Engineer: How does the starting nanobody sit on its target, a peptide ABC transporter substrate-binding protein from Cyanobacteriota?

Target sequence, possibly a single domain: MSHCFLESPHSSPVEENPSPATLPERERLQVLLIGSRDGVIETIHNLHRRGFAEVGAWSPLLPAPDLGEVMSILTRYRKREG

Starting design: QVQLVESGGGLVQAGGSLRLSCAASGSIESMEYIGWYRQAPGKQRELVAAIVLQIMTMYADSVKGRFTLSRDNAKNTVYLQMNSLKPEDTAVYYCNVYDGALYWGQGTQVTVSS

Folding the sequences together gives this model.
Amino acid sequence: MSHCFLESPHSSPVEENPSPATLPERERLQVLLIGSRDGVIETIHNLHRRGFAEVGAWSPLLPAPDLGEVMSILTRYRKREG
Amino acid sequence: QVQLVESGGGLVQAGGSLRLSCAASGSIESMEYIGWYRQAPGKQRELVAAIVLQIMTMYADSVKGRFTLSRDNAKNTVYLQMNSLKPEDTAVYYCNVYDGALYWGQGTQVTVSS
Repeated sequence: MSHCFLESPHSSPVEENPSPATLPERERLQVLLIGSRDGVIETIHNLHRRGFAEVGAWSPLLPAPDLGEVMSILTRYRKREG
Repeated sequence: QVQLVESGGGLVQAGGSLRLSCAASGSIESMEYIGWYRQAPGKQRELVAAIVLQIMTMYADSVKGRFTLSRDNAKNTVYLQMNSLKPEDTAVYYCNVYDGALYWGQGTQVTVSS
């Protein structure tokens, strides 16, 4: 994680180990997609084409609060910047 | 693997109350979706209530105001408090979670007599 401080564009492998009991090195990022069935499916495929996530990484379609809508959940882990 | 065990079903008179429990074999704090579904004889399984991403609680219109979803993270248990029960609430109630995969409990029967 060579970019924990800011700024040197090409350097510093310092990783900053923050304080010992602070943030984990990876954080969970969650994306909730809600809409019509066709809209959710189309968006998942569009995101795949843009390299965001595999189609299979999304949850099965789940009922949403509004009638006729569905939702899907993507959970990712990302490395904290540093 | 997550195992789910429902309990608290039974026979109750119309207007009565029951509390269903769903005990999970692992931590529920990180689960993306925790919900209750029900299935009456001859009908499709339908959503009753769910907690989504730990931040949104939703209810089917037919149960709003009568049912309350809650959880106890220390006991890894989700509850469905069902008040003002009606005969049309009669069904097998299933607990369901999504945590990278879908997991279902075996169901608990709720029967509401007139």

Analyst: All structures and binding outcomes here are computed, with nothing measured. Numbering runs sequentially along each chain rather than by an antibody scheme.

The binder covers target strands and a neighbouring loop. In CDR1, E32 lies against target I73 and hydrogen-bonds to T75, while Y33 meets target L62 and M71. In CDR2, V52, L53, M56 and M58 collectively cover target Q30, L32, P65, M71 and I73. Framework Y37 and L47 rest on target P63. In CDR3, Y98 meets target S59 and P60, and L102 shares that proline.

Engineer: Tell me if E32->P with T57->I compromises binding.

Analyst: It doesn't; predicted binding strengthens, and this design becomes the incumbent. Binder P32 keeps the contact with target I73 but gives up the hydrogen bond to T75. Position 57, in CDR2, has no lasting target contact before or after. Proline may stiffen CDR1 usefully, though neither substitution can take the credit alone.

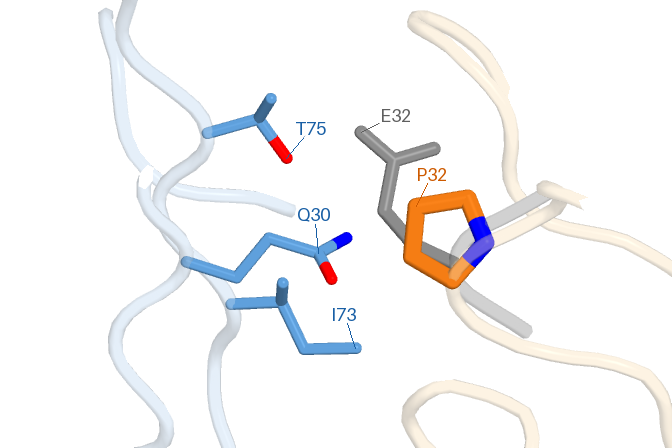
E32->P near target Q30, I73 and T75, with the old side chain gray, the new one orange and target residues blue. Each close-up shows one of several predicted models, with close polar atoms joined by dashes; the description keeps to bonds found in a majority of the models.

Engineer: If V52->F and L102->K were the only differences from the incumbent, would binding remain the same?

Analyst: No, it is predicted to fall sharply. Binder V52 sits against target L32 and M71, and L102 against target P60, but the variant has no reliable placement. Phenylalanine may crowd the strands, or lysine may bring charge onto a nonpolar surface.

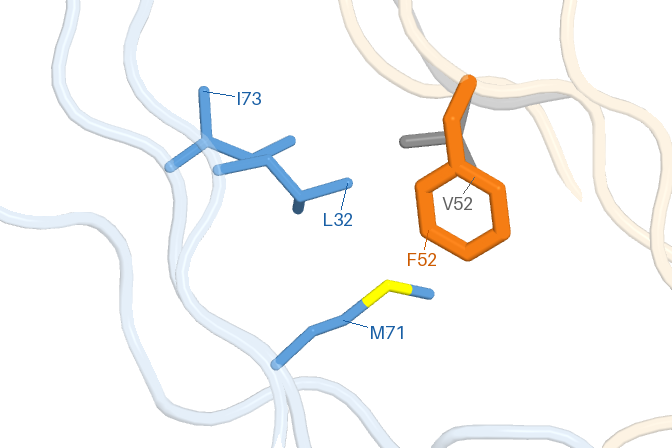
V52->F, overlaid on the earlier design's pose, with target L32, M71 and I73.

Engineer: Would P32->R with L102->S strengthen the grip?

Analyst: No, the modelled grip is far weaker. These substitutions replace the residues touching target I73 and P60, and where the new side chains settle is uncertain. Trading nonpolar packing for a charged arginine and a small polar serine could hurt at either site.

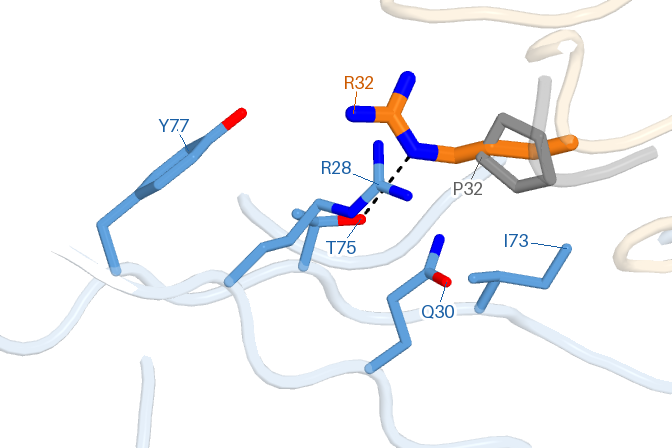
P32->R among target R28, Q30, I73, T75 and Y77.

Engineer: Does P32->K with Y33->K compromise binding?

Analyst: Yes, severely, in the prediction. The incumbent's P32 and Y33 cover target I73, L62 and M71, all hydrophobic. No dependable arrangement emerges with the lysines, plausibly because burying adjacent positive charges there is costly.

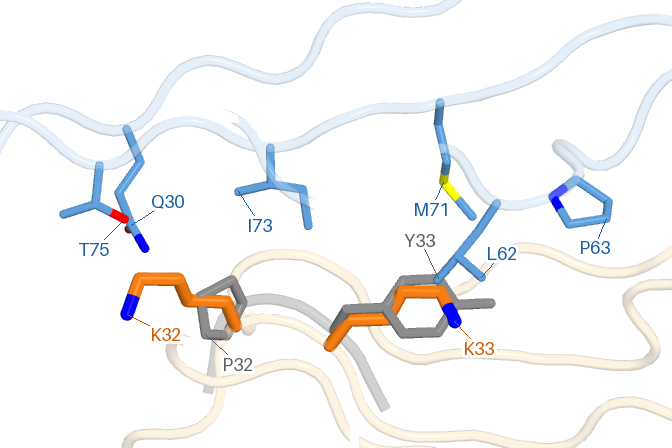
P32->K and Y33->K beside target L62, P63, M71 and I73.

Engineer: With L53->I as the only difference, would binding stay the same?

Analyst: No, it is predicted to increase, so I53 joins P32 and I57 in the incumbent. Binder L53 touches target Q30, L32 and I73. Isoleucine keeps only Q30, while its binder neighbour Q54 gains a hydrogen bond to that same residue. Branching closer to the backbone may position CDR2 better, which would explain a gain despite the lost packing.

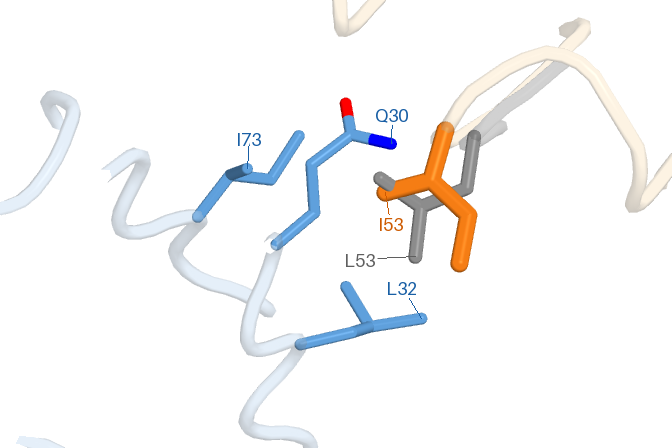
L53->I with target Q30, L32 and I73.

Engineer: Would Y33->W with Y98->L tighten the hold?

Analyst: Yes, computed binding strengthens, and both substitutions enter the incumbent. Binder Y33 meets target L62, M71 and I73, whereas W33 covers L62, P63 and M71. At binder position 98, leucine keeps target S59 and exchanges P60 for I73.

The binder also shifts. Its M56 reaches target L6 and its L102 reaches L62, while its V52 leaves L32 and its M58 leaves M71. The broad indole may suit the target loop while leucine takes over I73, but their contributions aren't separated.

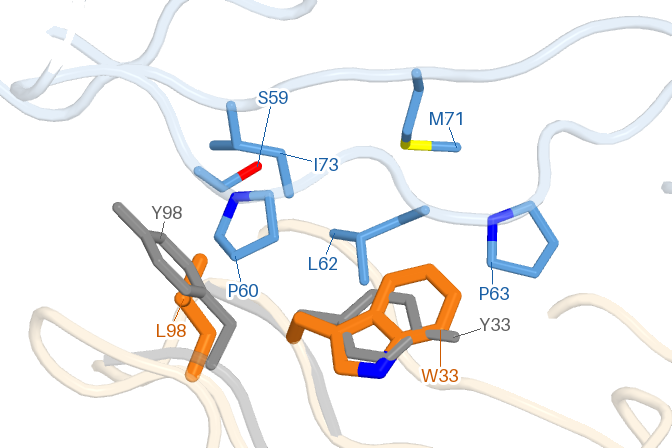
Y33->W and Y98->L, with the old binder overlaid on the new pose, near target S59, P60, L62, P63, M71 and I73.

Engineer: Tell me whether L98->A compromises binding.

Analyst: Yes, predicted binding weakens, so L98 stays. Leucine spans target S59 and I73, whereas alanine only grazes L62, and binder L102 loses its own contact with L62. This lone substitution suggests that position 98 needs more reach than a methyl group offers.

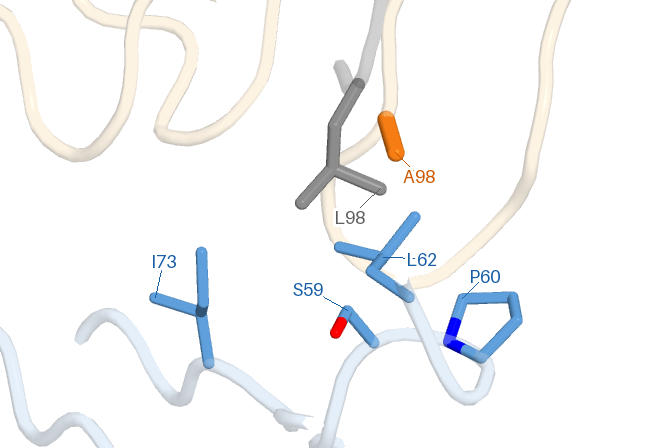
L98->A beside target S59, P60, L62 and I73.

Engineer: Would binding hold steady with just I53->D and I55->Y?

Analyst: No, a large decrease is predicted. Binder I53 lies against target Q30 and L32. Aspartate keeps Q30 and forms a salt bridge with target R28, but leaves L32. Position 55, also in CDR2, makes no stable contact either way.

The binder moves, its P32 losing target I73 and its W33 and L47 losing P63. New contacts, including a hydrogen bond from binder Y37 to the backbone of target P63, apparently cannot make up for the disturbed packing.

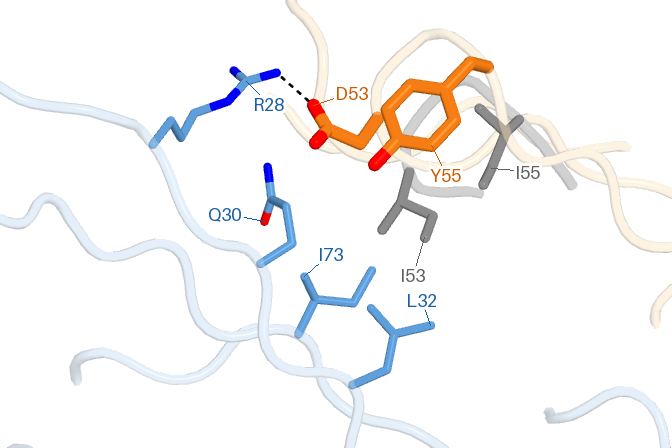
I53->D and I55->Y with target R28, Q30, L32 and I73.

Engineer: Would I55->M with L98->N improve the grip?

Analyst: No, the expected grip is much weaker. Binder I55 has no regular partner, while L98 contacts target S59 and I73. The variant cannot be placed with confidence. I suspect the polar asparagine, since alanine at 98 also hurts, but methionine isn't cleared.

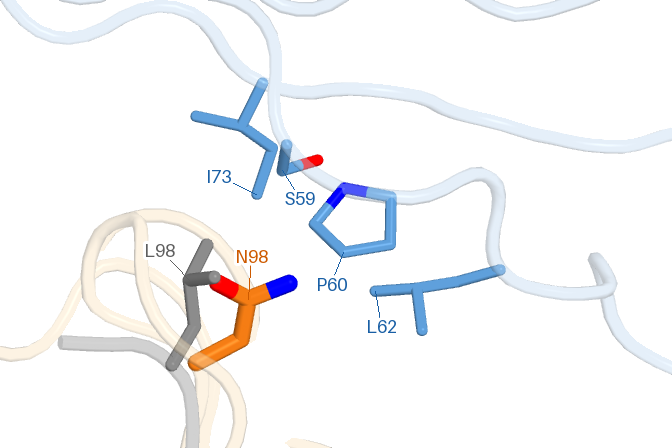
L98->N near target S59, P60, L62 and I73.

Engineer: Is binding compromised by Y59->H?

Analyst: No, predicted binding is about the same, and the incumbent stays. Binder Y59, in CDR2, only brushes target H3, and histidine has no persistent contact. Binder M56 also loses target L6, suggesting that these peripheral contacts matter little.

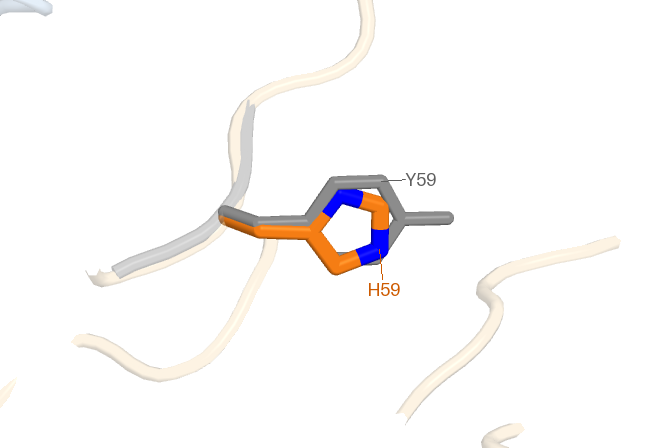
Y59->H, with no target residue close enough to draw.

Engineer: If only V52->Q and L102->W changed, would binding be the same?

Analyst: No, it drops steeply in the prediction. Binder V52 rests on target M71, and L102 on target P60 and L62. The variant's position is too uncertain to assign new contacts. Glutamine may be too polar for its site, or tryptophan too bulky for the loop surface.

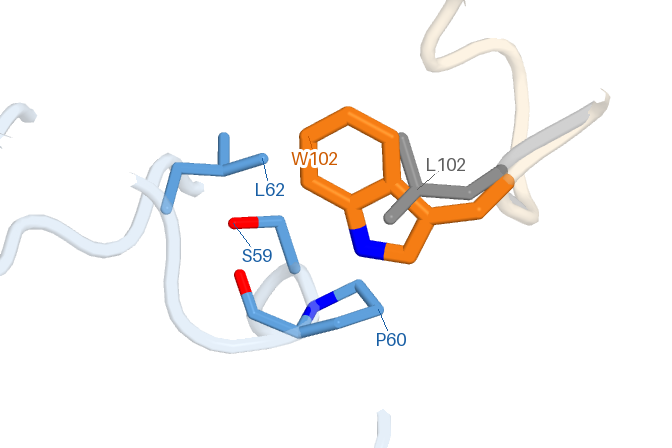
L102->W, overlaid on the earlier design's pose, with target S59, P60 and L62.

Engineer: Would I57->V strengthen binding?

Analyst: No, modelled binding stays roughly where it is, and I57 is kept. Isoleucine skims target F5, while valine forms a backbone-to-backbone hydrogen bond with target E7. That bond brings no evident gain, perhaps because it merely replaces bonds to water.

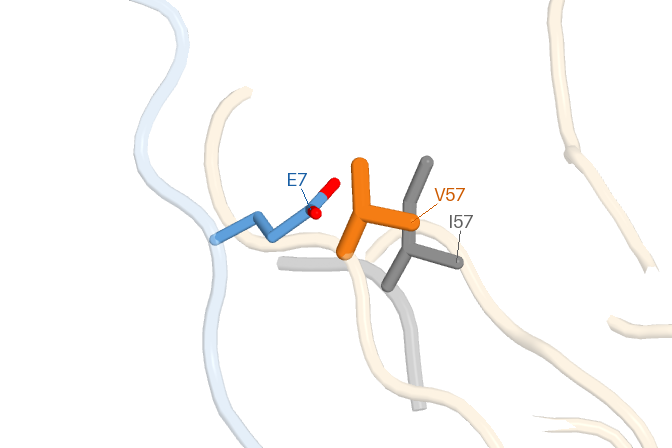
I57->V beside target E7.

Engineer: Tell me if Y59->V with L102->P compromises binding.

Analyst: Yes, the design is predicted to bind less well. Binder position 59 loses its faint contact with target H3. At 102, proline keeps target P60 but misses L62, and binder L98 loses target S59. Since position 59 tolerates histidine, proline's shorter reach or constrained backbone is the likelier cause.

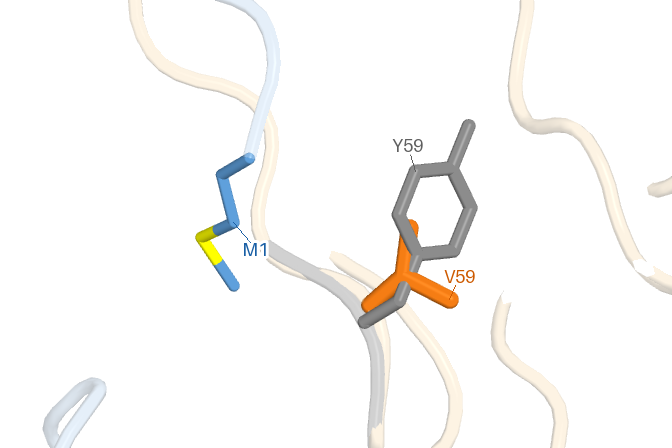
Y59->V, with the old binder overlaid on the new pose, near target M1.

Engineer: Would L98->D alone leave binding unchanged?

Analyst: No, computed binding decreases greatly. Leucine's packing against target S59 and I73 dwindles to a glancing contact with S59. Binder W33 also loses target M71, and binder Y37 loses P63. The penalty exceeds alanine's, suggesting that charge beside this hydrophobic patch costs more than lost bulk alone.

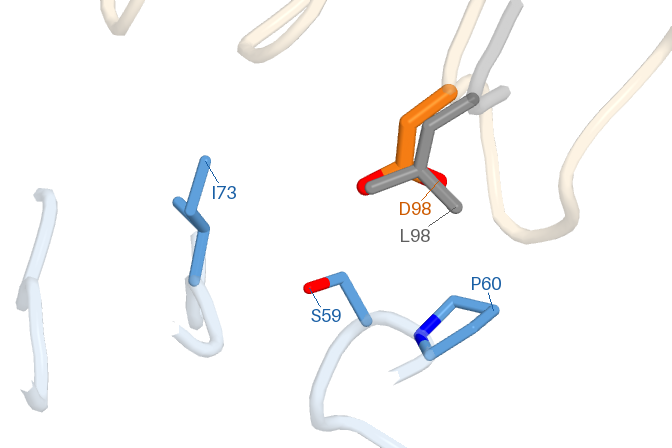
L98->D with target S59, P60 and I73.

Engineer: Would S30->Q with W33->M give a firmer grip?

Analyst: No, the predicted grip is far weaker. In CDR1, S30 scarcely reaches target R28, while glutamine hydrogen-bonds to it, including through backbone. But binder M33 only grazes target L62 and I73, where tryptophan covers L62, P63 and M71.

The binder shifts and makes new framework contacts with the loop, while its V52 loses target M71 and its I53 loses L32. Losing the aromatic surface probably outweighs the added hydrogen bonding.

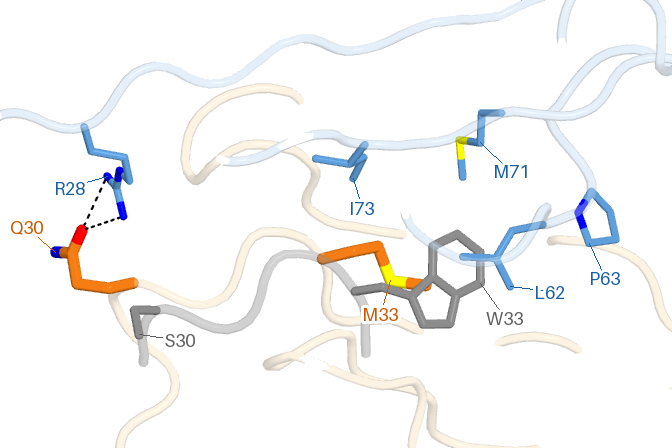
S30->Q and W33->M near target R28, L62, P63, M71 and I73.

Engineer: Does Y59->F with L102->V compromise binding?

Analyst: Yes, binding is expected to weaken. Binder F59 lacks tyrosine's light touch on target H3, and binder M56 loses L6. Both losses also occur with histidine at 59 without evident harm. That points toward binder V102, which keeps target P60 but, like proline, falls short of L62.

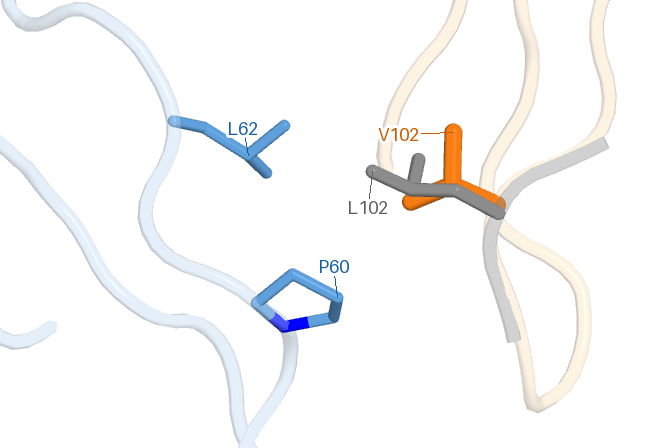
L102->V beside target P60 and L62.

Engineer: If I55->Q and I57->V were the only differences, would binding remain the same?

Analyst: Yes, approximately, by prediction, so the incumbent stands. Binder position 55 has no settled contact with either side chain. Valine at 57 again exchanges a slight contact with target F5 for a backbone hydrogen bond to E7. Glutamine is probably tolerated because it stays outside the packed interface.

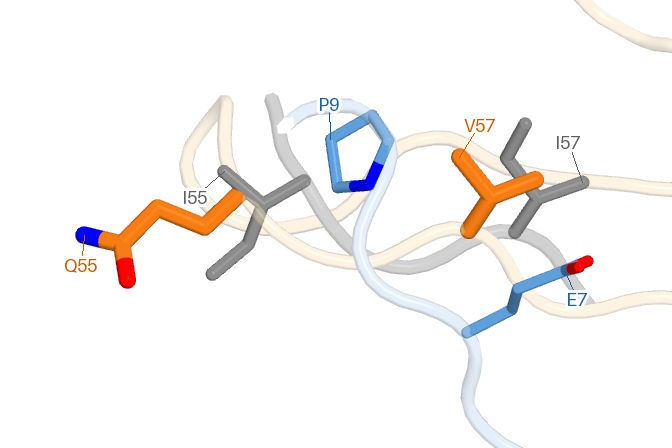
I55->Q and I57->V with target E7 and P9.

Engineer: Which design is best overall?

Analyst: The one carrying E32->P, Y33->W, L53->I, T57->I and Y98->L. Its predicted binding is far better than the starting design's, and its interface is modelled with confidence.

Final design: QVQLVESGGGLVQAGGSLRLSCAASGSIESMPWIGWYRQAPGKQRELVAAIVIQIMIMYADSVKGRFTLSRDNAKNTVYLQMNSLKPEDTAVYYCNVLDGALYWGQGTQVTVSS

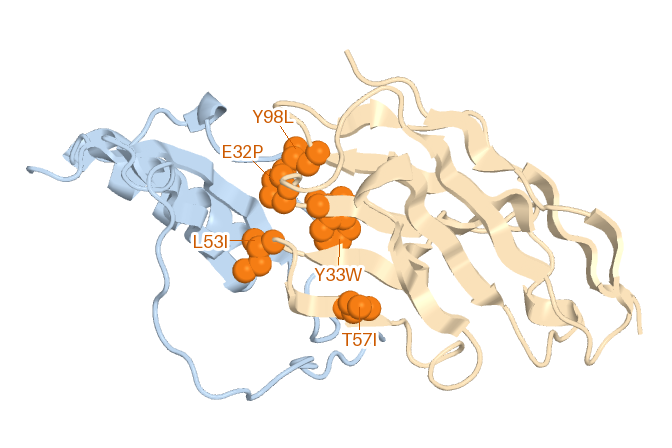
The whole final complex, with the target pale blue, the binder pale orange and side chains that differ from the start as orange spheres.

Engineer: What does this target want from a binder?

Analyst: The predictions favor nonpolar coverage of target P60, L62, P63, M71 and I73. On the binder, that means a broad aromatic at 33 and leucine's reach at 98 and 102, supported by compact P32 and V52 and by framework Y37 and L47. Isoleucine at 53 suits target Q30 and L32, with binder Q54 hydrogen-bonding to target R28 and Q30. The evidence is cleanest at 53 and 98, where substitutions occur alone; preferences at 32, 33, 52 and 102 are inferred from paired changes.

Binder positions 55, 57 and 59 appear more forgiving. Within the central patch, the predictions favor avoiding charge, keeping the CDR3 leucines at full length, and preserving hydrophobic packing even when a substitution offers a new salt bridge or hydrogen bond.